Biochemist: A phenylalanine on a strand, near a helix, marks our site on an FCP1 homology domain-containing protein from a Bacillota bacterium.

The target sequence is: MPDKEKVLFIDIDGVLFGEYDGYYQLRPGVSSFFKWASRHFRTEFLTCWSWPRVQIFLESLYIDRRSLRLGYREWRNLKTDGINPESDDFYIVDDNLLVEEINQLKAWGMENRYLKVDKEGRDQLEHVKERIIRMEGIC

The starting nanobody, numbered sequentially rather than by an antibody scheme, is: QVQLQESGGGLVQPGGSLRLSCAASGSVSGIDFEGWYRQPPGKQREWVATISKLGYTDYADSVKGRFAISRDNAKNTVYLQMNDLKPEDTAVYYCNAFVGRRMSWGQGTQVTVSS

Computed backbone of the complex, before any changes:
Amino acid sequence: MPDKEKVLFIDIDGVLFGEYDGYYQLRPGVSSFFKWASRHFRTEFLTCWSWPRVQIFLESLYIDRRSLRLGYREWRNLKTDGINPESDDFYIVDDNLLVEEINQLKAWGMENRYLKVDKEGRDQLEHVKERIIRMEGIC
Amino acid sequence: QVQLQESGGGLVQPGGSLRLSCAASGSVSGIDFEGWYRQPPGKQREWVATISKLGYTDYADSVKGRFAISRDNAKNTVYLQMNDLKPEDTAVYYCNAFVGRRMSWGQGTQVTVSS
């Protein structure tokens, strides 16, 4: 039987952008984070941003989405509606999941797959990377 | 280092049209993309439209087919053509630009759609 796909679900607002040092701005290390993640995961945006808007953003950063395995996950009412725990071996990186989304993760026994970031923190992408390294036993 | 100034807001009847303008000054060559947001009374600011440096556009579902974003590079000005306006479009409209890793905002212009 095929193994589950390793997927890193990631939001943009509050995750790649943060409110720190008096500005709403990109966190340090966005490009290096995607490069690191591409070695271990298919990264899929799970966000209120539309896919064309995400592509505009990635192009503004000179990010080649194909070489970094960056994709997009569609969802309906809840972000968890876009996740299939039978086929996705995932983490979800978000600054503020809805209570209903957290409850769905609990119902799957997967609350520990939610990597919450502090929208006001500066080095949150490095913290996410460290948490994944610890949980997965990877470099 | 980018200053953004909106204009063109006002009072309009339902079904009417308005064209908002956003003039950019300062370090305008560093702008990566621009867009429009709006803040309805008592609600959070919400995204309306985005235009890339290369001219690609995208819209919130609530305005698709009614609003059009465009840019005049010679004037460093972004426009939002708003057609078939509805009372729910009443809001303060803000333009923004992504420049130097930051989102920069204008001061906003009021649009009121009232019968």

How do they meet?

Structural biologist: All structures and binding effects here are computed, not measured. The binder's CDR3 runs along target residues Y23 to L26 and covers that phenylalanine, F17. CDR1 and CDR2 face the target helix around I56 and S60, while framework Y37 and W47 meet target R53.

Biochemist: Is the first mutation, D32E in CDR1, expected to increase affinity?

Structural biologist: Yes, an increase is expected, making this the current lead. Both side chains rest against target S60, so the contacts leave the gain unexplained.

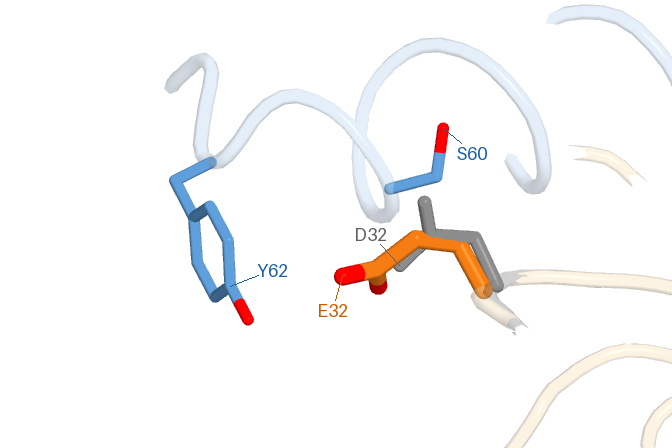
D32E beside target S60 and Y62, with the old side chain gray, the new one orange and target residues blue. The close-ups each come from a single predicted structure, whose polar contacts are dashed; a bond that most other predictions lack is treated as absent in the text.

Biochemist: If the current lead acquires E32V, which way does binding move?

Structural biologist: Sharply downward, the prediction says, so E32 stays. Valine still touches target S60, but binder F33 loses that residue, T50 loses target I56, and new contacts appear with target W49. A short, branched, nonpolar side chain may shift how the binder sits.

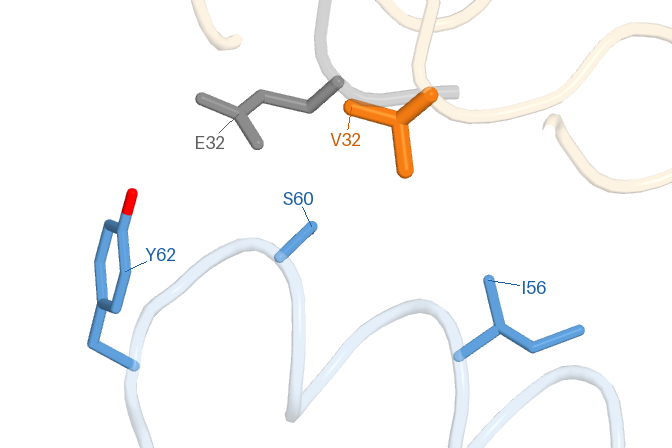
E32V with target I56, S60 and Y62.

Biochemist: Does Y56R in CDR2 give better affinity than the current lead has?

Structural biologist: Yes, better predicted affinity, and it is carried forward. The tyrosine only grazes target I56, whereas arginine lies against it and forms a salt bridge with target E59. A long chain with a positive tip seems to suit a hydrophobic patch beside an acid.

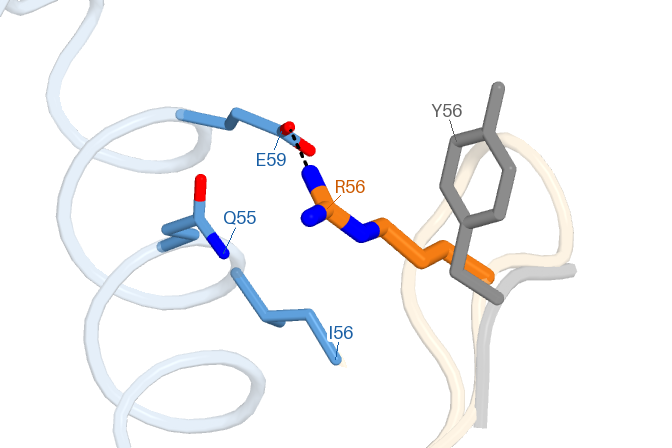
Y56R with target Q55, I56 and E59.

Biochemist: What do S52G and D58A, both in CDR2, do to binding?

Structural biologist: Modelled binding becomes stronger, and both join the current lead. Glycine largely gives up target I56. Alanine loses aspartate's hydrogen bonds to target S50 and the R53 backbone, and nestles against P52 and R53. Binder R56 gains a hydrogen bond to target Q55, and E32 reaches target Y62. Smaller residues may let the loop settle, but neither mutation can be credited alone.

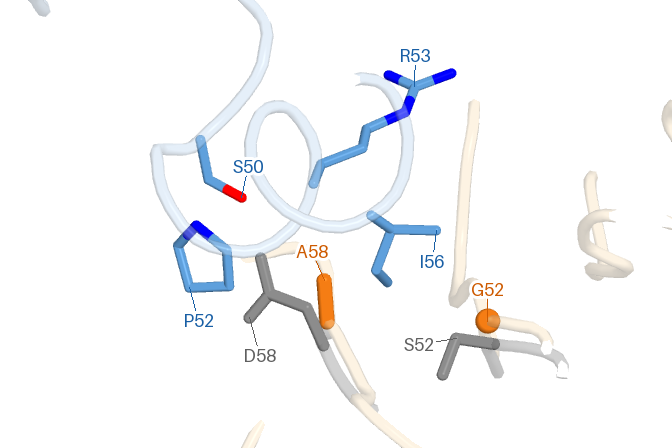
S52G and D58A with target S50, P52, R53 and I56.

Biochemist: Should we expect T50L in CDR2 to raise affinity?

Structural biologist: No, a decrease is expected, so T50 remains. Leucine keeps threonine's contact with target I56 and adds R53. More contact need not help, and perhaps the extra bulk fits poorly against the helix.

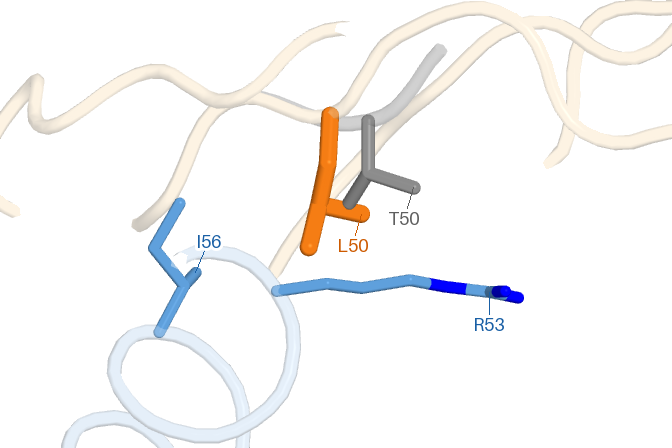
T50L with target R53 and I56.

Biochemist: Suppose CDR3 takes F98W. Where does binding go?

Structural biologist: Far downward in the prediction, so it is dropped. Phenylalanine sits among target F17, L26 and S60, while the variant has no reliable placement. The larger ring may not fit there.

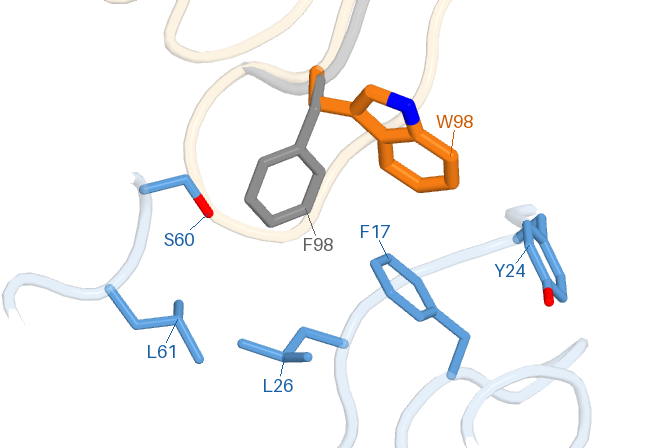
F98W overlaid on the earlier pose, with target F17, L26 and S60.

Biochemist: Do T50V and A58M together improve on the current lead's affinity?

Structural biologist: No, predicted affinity is much poorer, and neither is kept. Valine still meets target I56, while methionine keeps P52 but trades R53 for I56. Binder E32 loses target S60 and Y62, suggesting a shift that spreads to CDR1, though either mutation could cause it.

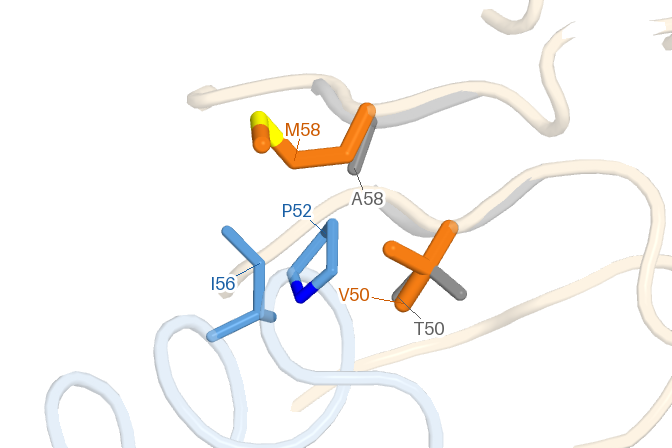
T50V and A58M with target P52 and I56, the old binder overlaid on the new pose.

Biochemist: What consequence does F98A have?

Structural biologist: Computed binding becomes far weaker, so F98 stays. No dependable pose emerges, but removing the ring plausibly leaves a gap against hydrophobic target F17 and L26.

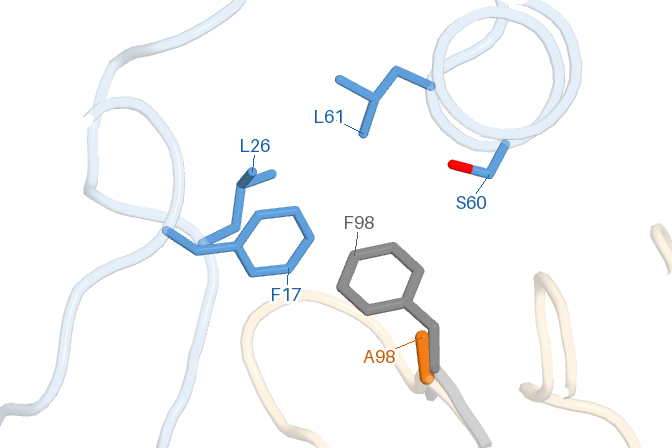
F98A overlaid on the earlier pose, with target F17, L26 and S60.

Biochemist: Is A58P with F98I expected to increase affinity?

Structural biologist: No, a large decrease is expected, and both are discarded. The new contacts are too uncertain to read. Losing the ring beside target F17 would fit the other F98 results, but proline could also distort CDR2 near target P52.

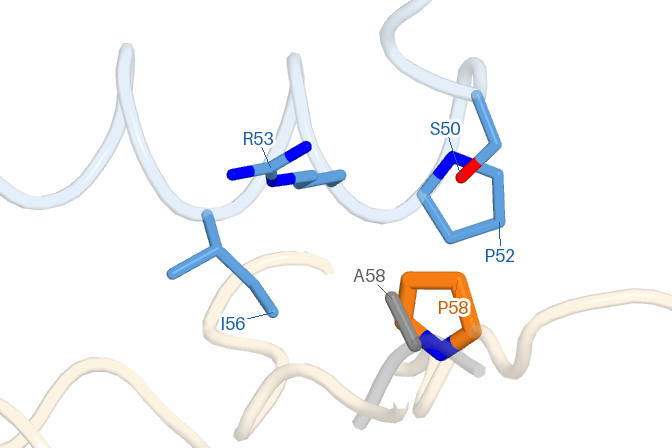
A58P overlaid on the earlier pose, with target P52 and R53.

Biochemist: If this round brings E32Q, which way does binding move?

Structural biologist: Probably nowhere; the prediction stays flat and E32 is retained. Glutamine gives up the hydrogen bond to target Y62 and makes one to the S60 backbone. The negative charge appears dispensable.

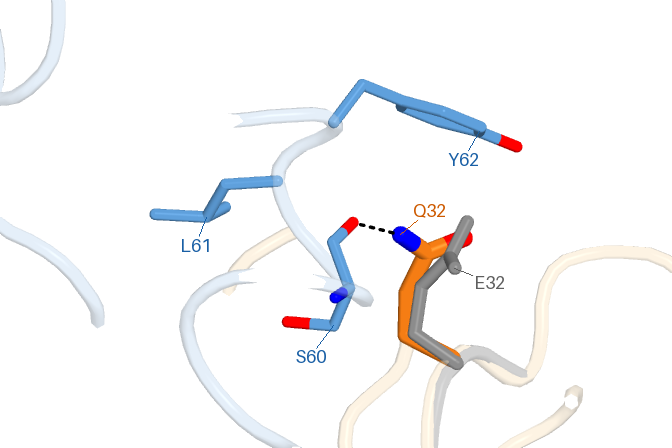
E32Q with target S60, L61 and Y62.

Biochemist: Does pairing I51V with R56K in CDR2 give better affinity?

Structural biologist: No, about equal predicted affinity, so the current lead stands. Position 51 hardly engages the target either way. Lysine lies along target P52, Q55 and I56 without arginine's E59 salt bridge or Q55 hydrogen bond. That bridge thus seems optional, at least in this pair.

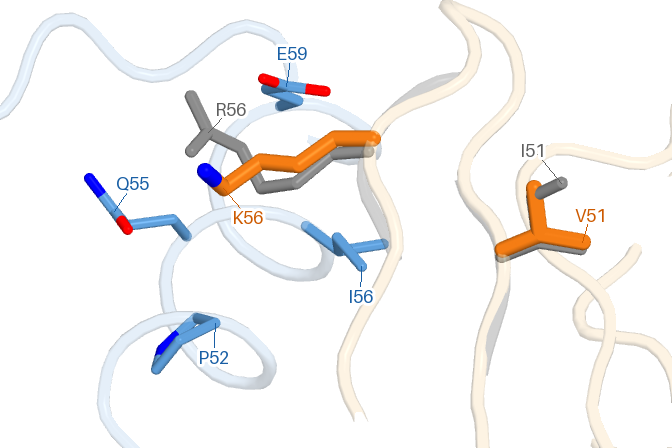
I51V and R56K with target P52, Q55, I56 and E59.

Biochemist: How does F33T in CDR1 affect binding?

Structural biologist: It is predicted to weaken, so F33 stays. The ring spans target I56, F57 and S60, whereas threonine reaches only I56. This largely hydrophobic helix face probably needs the broader cover.

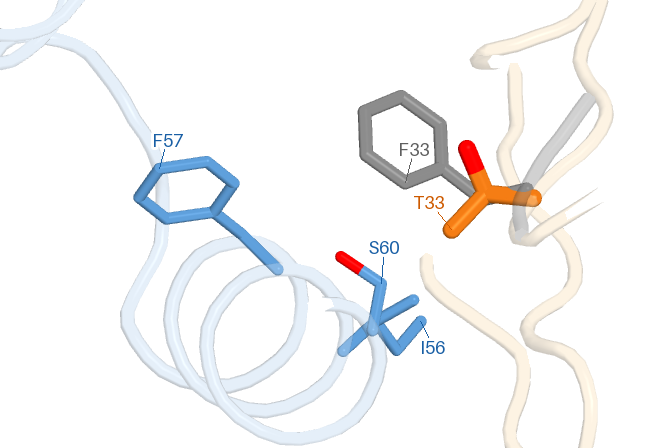
F33T with target I56, F57 and S60.

Biochemist: Are F98P and M103L in CDR3 expected to raise affinity?

Structural biologist: No, a steep fall is expected, and neither is adopted. In the current lead both residues touch target F17, and M103 pairs its backbone with that of target Y24. The variant cannot be placed with confidence. Proline removes the aromatic ring and may bend the loop, but leucine's share is unknown.

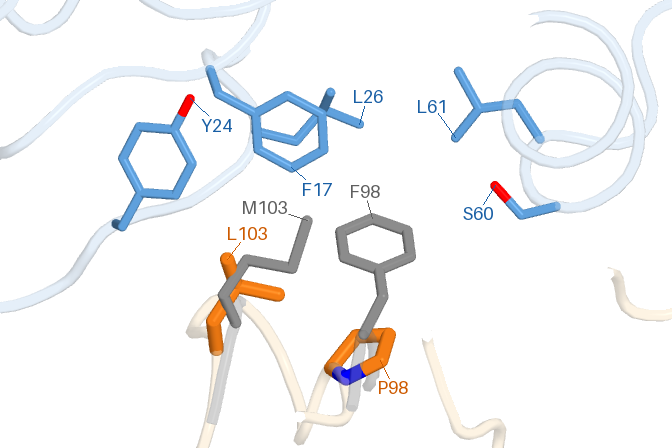
F98P and M103L overlaid on the earlier pose, with target F17, Y24 and L26.

Biochemist: Where would T50L plus A58P take binding?

Structural biologist: Downward, by the prediction, so the current lead holds. Leucine again adds target R53, proline swaps R53 for I56, and binder E32 loses target Y62. T50L is already unfavorable alone, so proline need not be responsible.

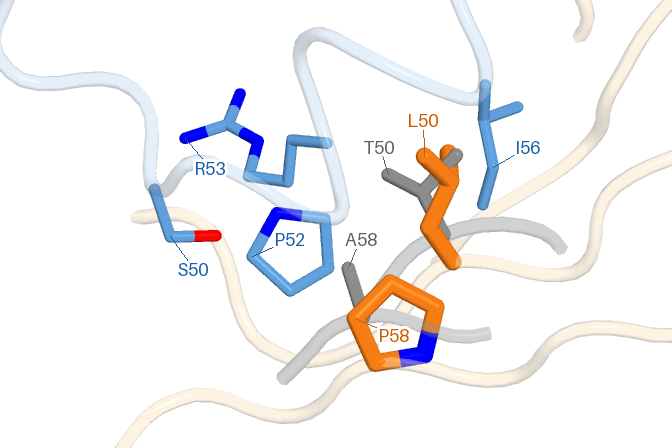
T50L and A58P with target S50, P52, R53 and I56.

Biochemist: Does E32K give the binder better affinity?

Structural biologist: No, modelled affinity is about equal, and E32 remains. Lysine keeps target S60 but loses Y62. Since glutamate, glutamine and lysine all serve, while aspartate and valine fare worse, length and polarity seem to matter more than charge.

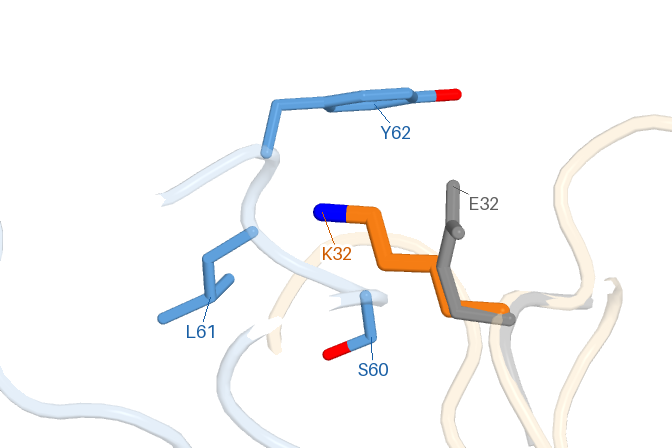
E32K with target S60, L61 and Y62.

Biochemist: What follows from A58D together with R102N in CDR3?

Structural biologist: Predicted binding becomes much weaker, and both are dropped. Aspartate recovers its hydrogen bonds to target S50 and R53. Arginine lies against target Y23 and hydrogen-bonds to Q25, but asparagine merely brushes Y24 and Q25. That loss is a plausible cause, though this round cannot separate the two.

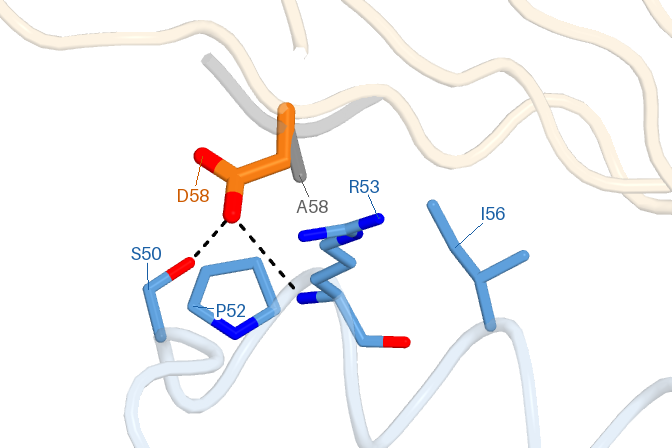
A58D with target S50, P52, R53 and I56.

Biochemist: Is an increase in affinity expected from G52V with R102S?

Structural biologist: No, a large decrease is expected, with no trustworthy pose, so neither is kept. Serine is probably too short to replace arginine along target Y23 and Q25, and valine may crowd target I56. Either could be responsible.

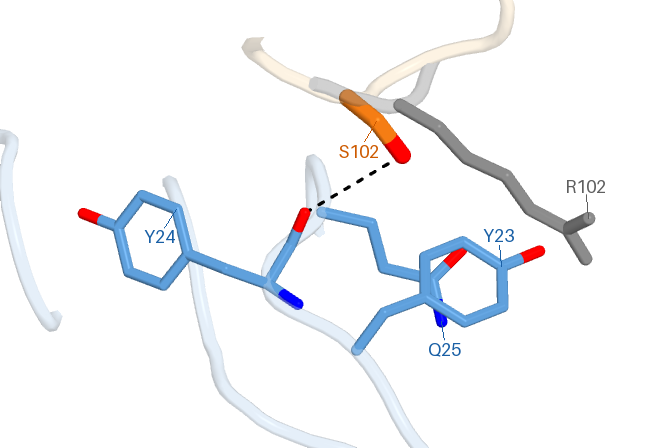
R102S overlaid on the earlier pose, with target Y23, Y24 and Q25.

Biochemist: Which design comes out best overall?

Structural biologist: The one carrying D32E, S52G, Y56R and D58A. It is predicted to bind far better than the start, with a confidently modelled interface.

Its sequence is: QVQLQESGGGLVQPGGSLRLSCAASGSVSGIEFEGWYRQPPGKQREWVATIGKLGRTAYADSVKGRFAISRDNAKNTVYLQMNDLKPEDTAVYYCNAFVGRRMSWGQGTQVTVSS

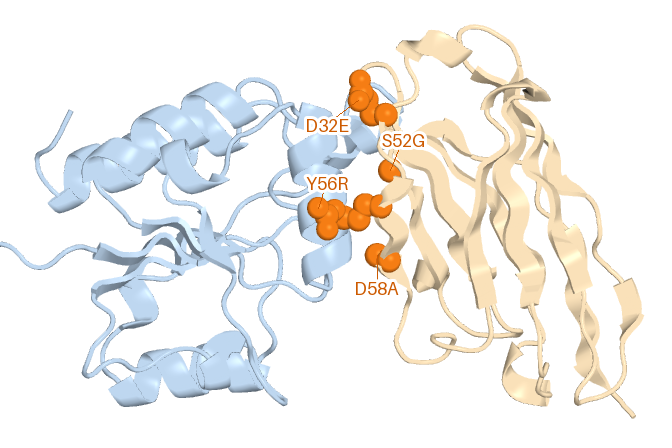
The final complex, with the target pale blue, the binder pale orange and side chains that differ from the start as orange spheres.

Biochemist: So what does this target want from a binder?

Structural biologist: Along the strands, the predictions favor a CDR3 whose R101 and M103 backbones pair with target L26 and Y24. They favor phenylalanine at 98 against target F17 and probably arginine at 102, although that evidence comes only from paired mutations.

Against the helix, they favor binder F33, threonine at 50, a long polar residue at 32, a long positive one at 56, and small residues at 52 and 58 together. They argue against enlarging or removing the ring at 98, and against valine at 32, threonine at 33 or leucine at 50.